The target is a W2 domain-containing protein from Rotaria.

Target sequence: MDPNENLYIRNIVLSYLKTCLINRESQKKTQEDIAKKRMTILNVIIEDKLEAEIQTVYAIQNFVNKLEHPPKIARLLFDIFYDEECITEKAFFEWLKHPDQSETEGHAIVQTSTTDFFTGLQ

Starting binder sequence: DDDDEEYEYLIRRIGRIFFRYLARAIRTGDFELFRRRLRRLYRRYRGDFDEDDFEDIFEFLLDIARVKLKILGIDDEDDFEEFFKEFR

Backbone model:
């Protein structure tokens, strides 16, 4: 996959994640509706493209790592992106089983905190 | 419910059109045409949504376009901010 495309996917997913979490601190439950509408736009770009899906998992990994792994956040984000059909089982298992050696920071911790998510896929 | 499915369909439709226009603008360098097409797209669909929702959707699309253009070295951010203000 084109390195510029990987960076593009990373940046738009990170922007989405930052916007949704920051607004939750000061916003009513209508923020969930806004997050769902924005996810629909992300799906236009990401869905059914294995490489973009995997980059999305790494964006989640990087985001959670920057937050220093708050409890349950990695699991919640995996559930959301799976339930909205943005990321498929195949992409999650590629991330799990064939980790990119250049993307090791935070991977093990996210893996450990999402064990139940992966058990639920079996 | 049916309204939620139609709303999602419209958002997907707008997104696909938007990214097609962006891809053409990147390929041809014609960002004046891109702006005219986005203005038409905005006016065409704004009535199908709550005003605040539509502004959020369109702002997010413009944010995504900025990311793509910046990565590609096509750094025309001031034009997009001015463009978005025209719709407020």
């Amino acid at each position: 996959m084109d390195p510029n495309e990987n960076l593009y996917i990373r940046n738009i997913v990170l922007s989405y994640l930052k916007t949704c979490l920051i607004n939750r601190e000061s916003q009513k439950k209508t923020q969930e509706d806004i997050a769902k509408k924005r996810m629909t736009i992300l799906n236009v770009i990401i869905e059914d493209k294995l490489e973009a899906e995997i980059q999305t998992v790494y964006a989640i990994q990087n985001f959670v790592n920057k937050l220093e792994h708050p409890p349950k956040i990695a699991r919640l984000l995996f559930d959301i992106f799976y339930d909205e059909e943005c990321i498929t089982e195949k992409a999650f298992f590629e991330w799990l089983k064939h980790p990119d050696q250049s993307e090791t920071e935070g991977h093990a911790i996210v893996q450990t905190s999402t064990t139940d998510f992966f058990t639920g896929l079996q | 419910d049916d309204d939620d499915e139609e709303y999602e369909y419209l958002i997907r439709r707008i997104g696909r059109i938007f990214f097609r226009y962006l891809a053409r603008a990147i390929r041809t360098g014609d960002f004046e045409l891109f702006r005219r097409r986005l203005r038409r797209l905005y006016r065409r669909y704004r009535g199908d949504f709550d005003e605040d929702d539509f502004e959020d959707i369109f702002e997010f699309l413009l944010d995504i376009a900025r990311v793509k253009l910046k990565i590609l070295g096509i750094d025309d951010e001031d034009d997009f901010e001015e463009f978005f203000k025209e719709f407020r």

Every structure here is predicted, and every verdict on binding is computed from those structures rather than measured.

## Leucine at position 7

What happens when Y7L puts a smaller side chain in the binder's first helix?

Predicted affinity increases, and this design becomes the parent sequence. Tyr7 rests against the target's Lys37, and Leu7 does the same. Leucine may fit the hydrocarbon stretch of that lysine better than an aromatic ring does, though the contacts alone do not explain the gain.

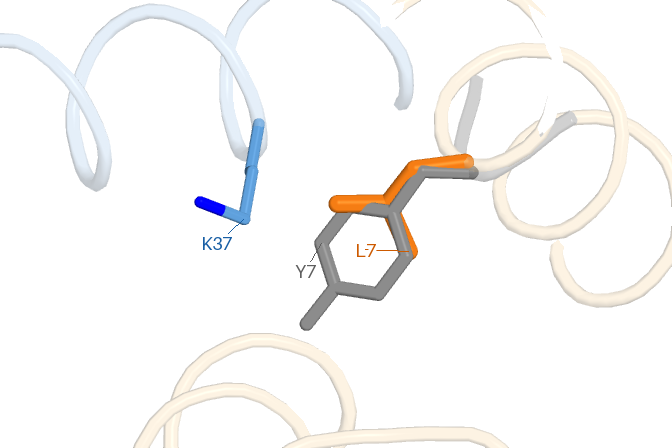
Y7L beside the target's Lys37, with the old side chain in gray, the new one in orange and the target in blue. In every panel, a dashed line is a polar contact in that particular model; only those that persist from model to model count as bonds in the text.

## Glutamine at position 57

Can the binder's third helix take the polar mutation I57Q?

The design ranks worse than the parent sequence and is dropped. Ile57 lies against the target's Lys37, while Gln57 reaches both Lys37 and Ile41. Reaching further is no guarantee of a better fit: a polar amide is probably a poor partner for these nonpolar surfaces.

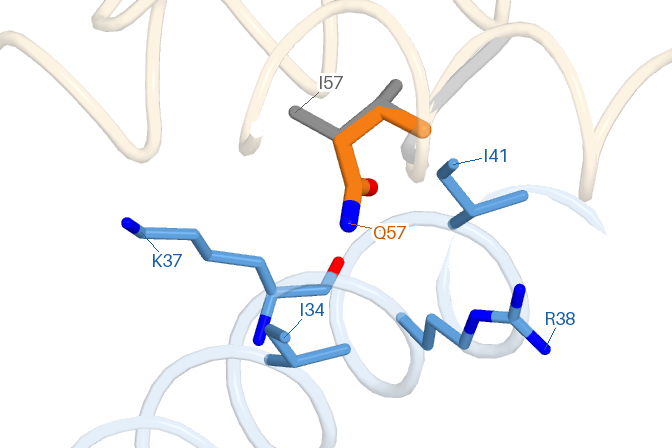
I57Q with the target's Ile34, Lys37, Arg38 and Ile41.

## Glutamate at position 2

Does D2E, near the binder's N-terminus, make a difference?

Predicted binding is unchanged, so Asp2 stays. Neither aspartate nor glutamate makes lasting contact with the target here, and the mutation lengthens the side chain without altering its charge.

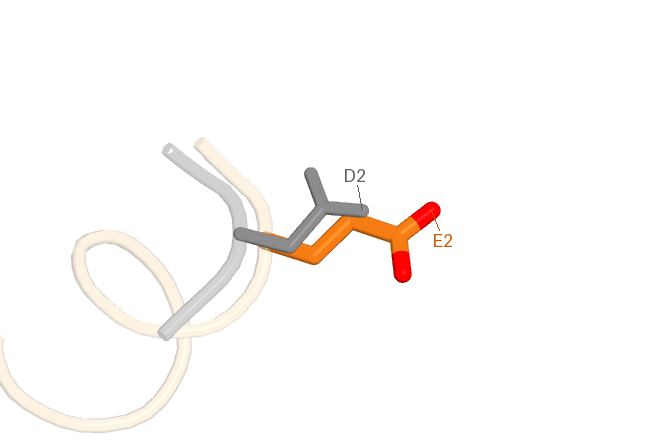
D2E, with no target residue close enough to draw.

## Arginine at position 61

How does the design fare with L61R in the third helix?

Predicted affinity falls sharply, and the mutation is discarded. The binder's Leu61 makes a hydrophobic contact with the target's Ile41. With Arg61, the complex cannot be modelled reliably, so the new contacts are unknown. A likely cause is the cost of taking a charged group out of water and placing it against an isoleucine.

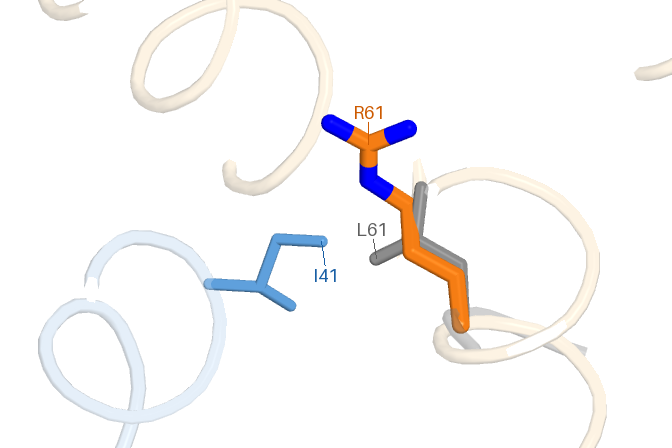
L61R next to the target's Ile41.

## Glutamine at position 12

What follows when R12Q removes a positive charge from the first helix?

The design is predicted to bind much more weakly, so Arg12 is retained. That arginine lies along the target's Thr40 and Val44 and forms a salt bridge with Glu47, in a target loop. Gln12 keeps only the Thr40 contact. Shorter and neutral, it gives up both the charge pairing and the packing on Val44, which plausibly accounts for the drop.

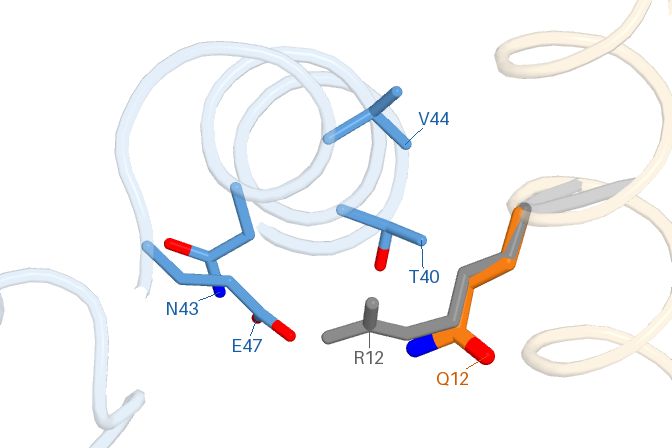
R12Q with the target's Thr40, Asn43, Val44 and Glu47.

## Leucine at position 68

What does K68L, which trades a charge for a hydrophobic side chain, do in the third helix?

Predicted binding is greatly reduced, and the parent sequence stands. The binder's Lys68 pairs with the target's Glu5 while leaning on Tyr8. The Leu68 design yields no trustworthy arrangement of the two chains. Leucine could in principle lie against a tyrosine but cannot form a salt bridge, so the missing charge is the likely problem.

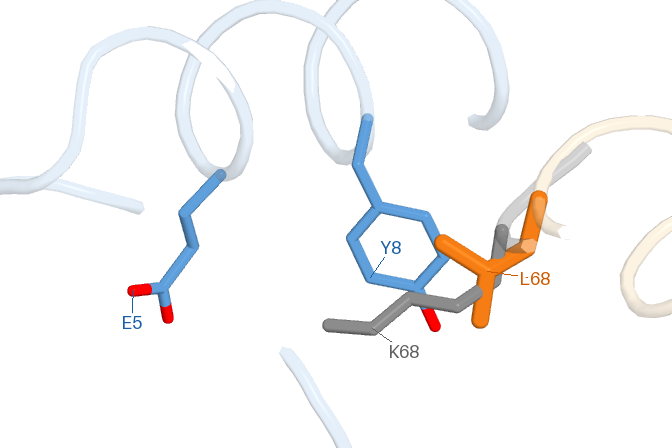
K68L near the target's Glu5 and Tyr8.

## Methionine at position 12

Can a long, nonpolar side chain stand in for arginine through R12M?

This design ranks far worse and is set aside. The binder's Arg12 contacts the target's Thr40, Val44 and Glu47, whereas with Met12 the binder's placement is too uncertain to interpret. Methionine resembles arginine's flexible stem but lacks its charged tip. Since polar and nonpolar neutral replacements both fare so poorly, the salt bridge to Glu47 appears important.

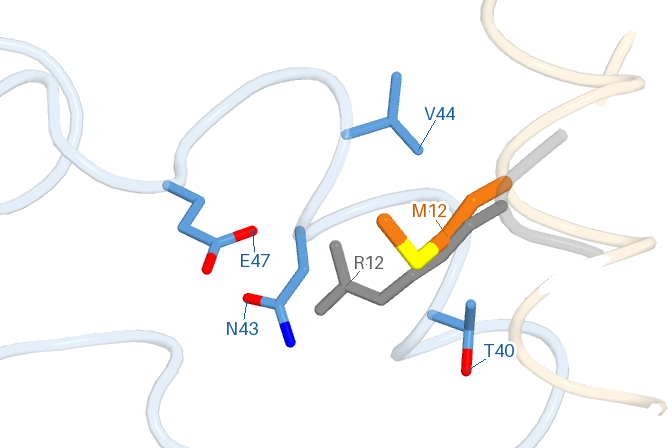
R12M with the target's Thr40, Asn43, Val44 and Glu47.

## Lysine at position 57

What is the effect of adding a positive charge with I57K?

Predicted affinity decreases steeply, so Ile57 remains. The isoleucine sits against the target's Lys37, but the Lys57 design has no dependable modelled complex. Repulsion from Lys37 and neighboring Arg38 may add to the loss of hydrophobic character, which would explain why lysine does worse here than neutral glutamine.

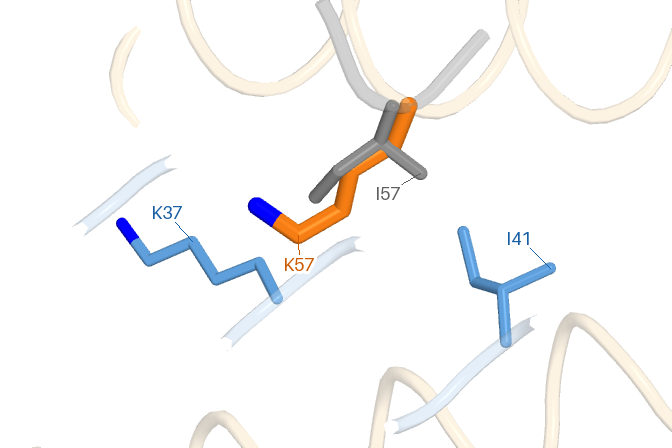
I57K beside the target's Lys37 and Ile41.

## Isoleucine at position 67

Does the single carbon added by V67I matter?

Predicted binding is improved, and V67I joins Y7L in the parent sequence. In the previous parent, Val67 of the third helix touches the target's Ile12. Ile67 keeps that contact and also meets Asn11. The extra carbon probably fills space against this target helix while preserving valine's branched shape.

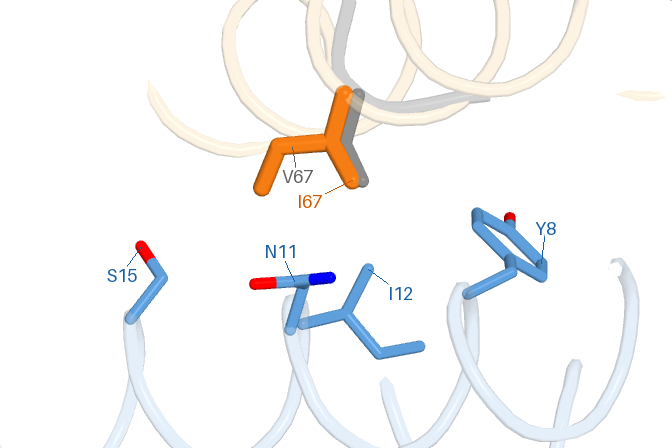
V67I with the target's Tyr8, Asn11, Ile12 and Ser15.

## Valine at position 38

What comes of shortening a side chain in the binder's second helix with L38V?

Predicted affinity holds about level, and the mutation is not kept. Neither Leu38 nor Val38 engages the target consistently, so the interface has little to gain or lose directly.

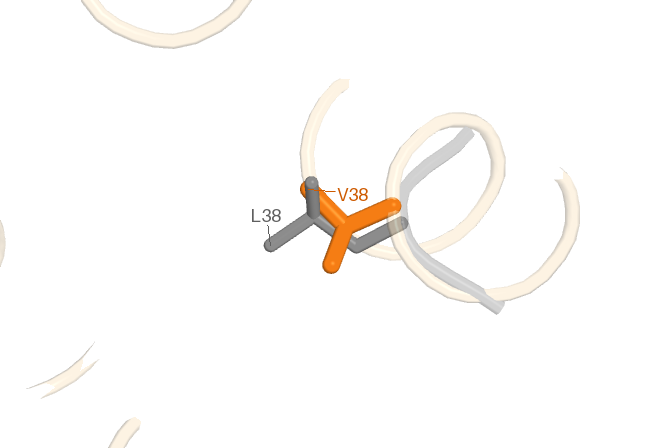
L38V, with no target residue within drawing range.

## Glutamate at position 72

How does L72E, an acidic mutation in the third helix, affect the design?

It ranks about the same, leaving the parent sequence as it is. The binder's Leu72 only grazes the target's Asn4, and Glu72 has no persistent partner on the target. That marginal contact seems to contribute little.

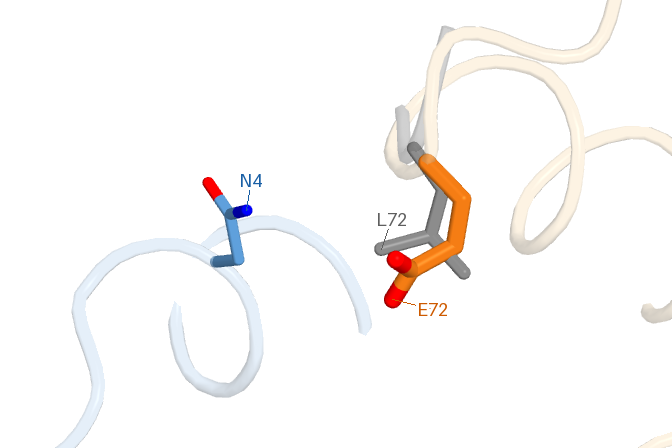
L72E near the target's Asn4.

## Leucine at position 37

What happens when R37L replaces a charged residue in the binder's second helix?

Predicted affinity rises, and R37L is carried forward with Y7L and V67I. Neither Arg37 nor Leu37 stays in touch with the target, so the contacts do not explain the result. An indirect effect on the binder's own packing or net charge is possible.

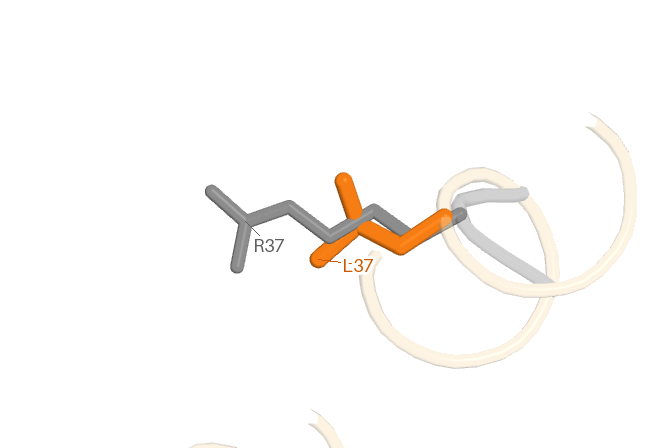
R37L, with no target residue near enough to show.

## Methionine at position 61

How does the more flexible side chain introduced by L61M compare?

Predicted binding is essentially unchanged, so Leu61 stays. Met61 meets the target's Ile41 just as leucine does, although elsewhere the binder's Phe19 loses contact with the target's Val44. Alongside L61R, this suggests that the position needs hydrophobic character but allows some freedom of shape.

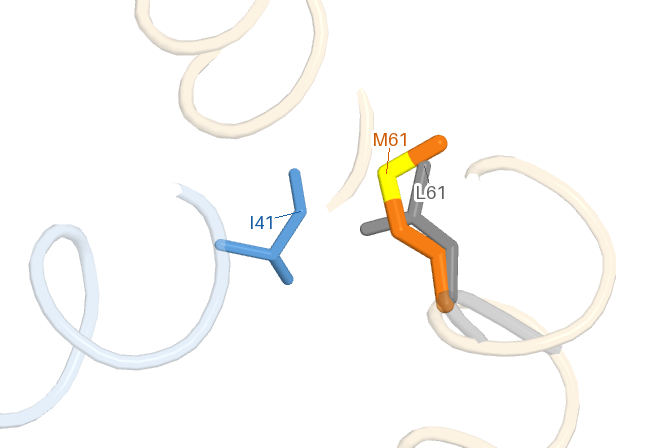
L61M next to the target's Ile41.

## Leucine at position 67

Are two isomers interchangeable in I67L?

The design is predicted to bind more weakly, and Ile67 is kept. Both side chains contact the target's Asn11 and Ile12, so the partners alone do not account for the difference. Leucine branches one carbon further from the backbone and may fit less snugly. With valine also ranking below isoleucine, both size and shape seem to count.

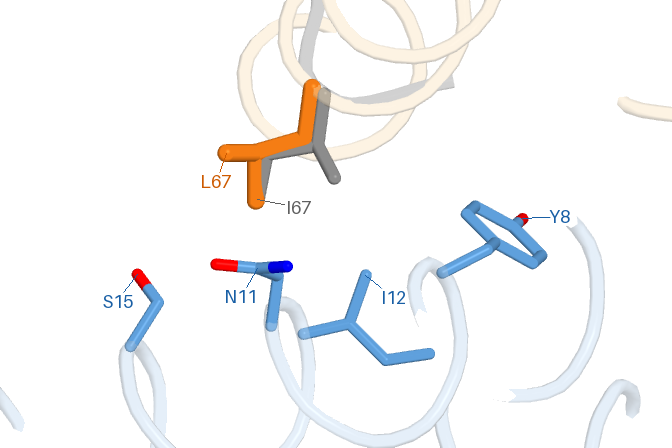
I67L with the target's Tyr8, Asn11, Ile12 and Ser15.

## Asparagine at position 11

What does the polar mutation I11N do in the first helix?

Predicted affinity decreases, and the mutation is left behind. The binder's Ile11 spans the target's Lys37, Thr40 and Ile41, while Asn11 retains only Thr40. The binder's Arg12 picks up a contact with Thr40, but this apparently cannot make up for the lost hydrophobic packing.

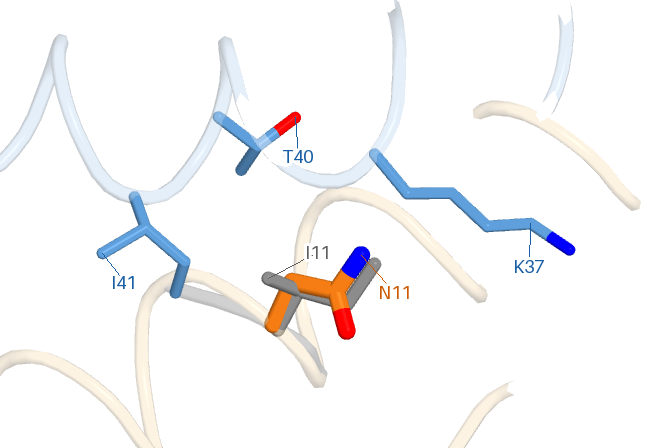
I11N with the target's Lys37, Thr40 and Ile41.

## Phenylalanine at position 78

Does an aromatic ring in the binder's fourth helix, from D78F, alter the ranking?

The design ranks about level with the parent sequence, so Asp78 stays. Neither Asp78 nor Phe78 forms a stable contact with the target, which probably explains why such a different side chain matters so little.

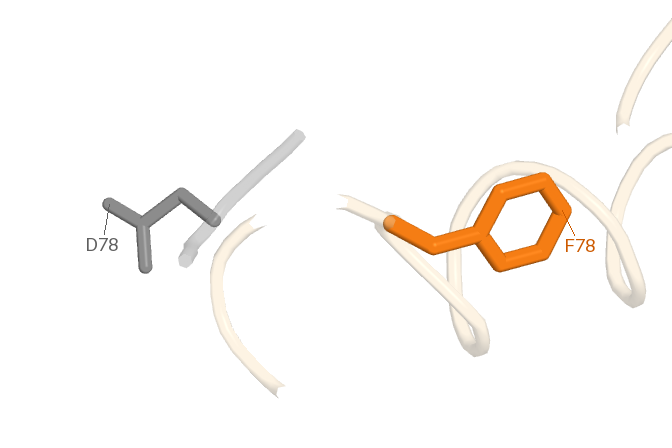
D78F, with the old binder laid onto the new pose and no target residue close enough to draw.

## The resulting binder

The best design combines Y7L+R37L+V67I. It ranks far better than the starting binder, and its interface is predicted with confidence.

Final binder sequence: DDDDEELEYLIRRIGRIFFRYLARAIRTGDFELFRRLLRRLYRRYRGDFDEDDFEDIFEFLLDIARIKLKILGIDDEDDFEEFFKEFR

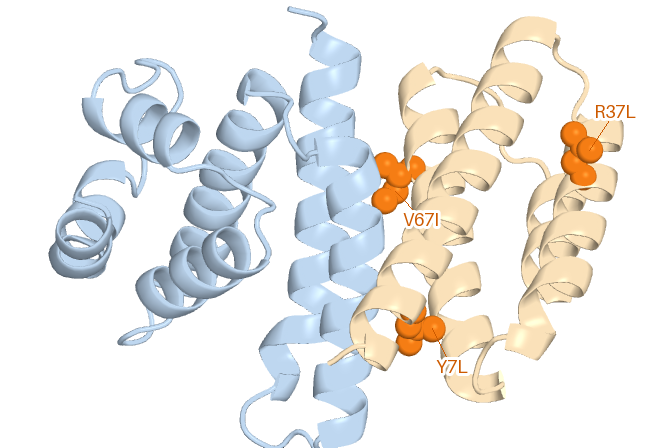
The whole final complex, with the target in pale blue, the binder in pale orange and the side chains that differ from the start as orange spheres.

## What this target wants

The predictions favor a hydrophobic face built from the binder's first and third helices. Binder residues Ile11, Phe19, Ile57, Phe60 and Leu61 gather around the target's Ile41, and Leu7 lies against its Lys37. Further along, the binder's Ile64, Ile67 and Ile71 cover the target helix bearing Tyr8, Asn11 and Ile12. Leucine is preferred to tyrosine at binder position 7, isoleucine does best among the residues tried at 11, 57 and 67, and either leucine or methionine serves at 61.

Around this face, the models favor complementary charges: binder Arg12 with target Glu47, and binder Lys68 with target Glu5. The binder's Asp53 and Asp56 also pair with the target's Lys37 and Arg38, respectively, although these aspartates, like Phe19, Phe60, Ile64 and Ile71, are untested by mutation.

The predictions argue against neutral residues at binder positions 12 and 68, polar amides at 11 and 57, and positive charges at 57 and 61. Mutations with little or no target contact mostly leave predicted affinity unchanged, with the exception of the binder's Leu37, which is favored for reasons the interface does not reveal.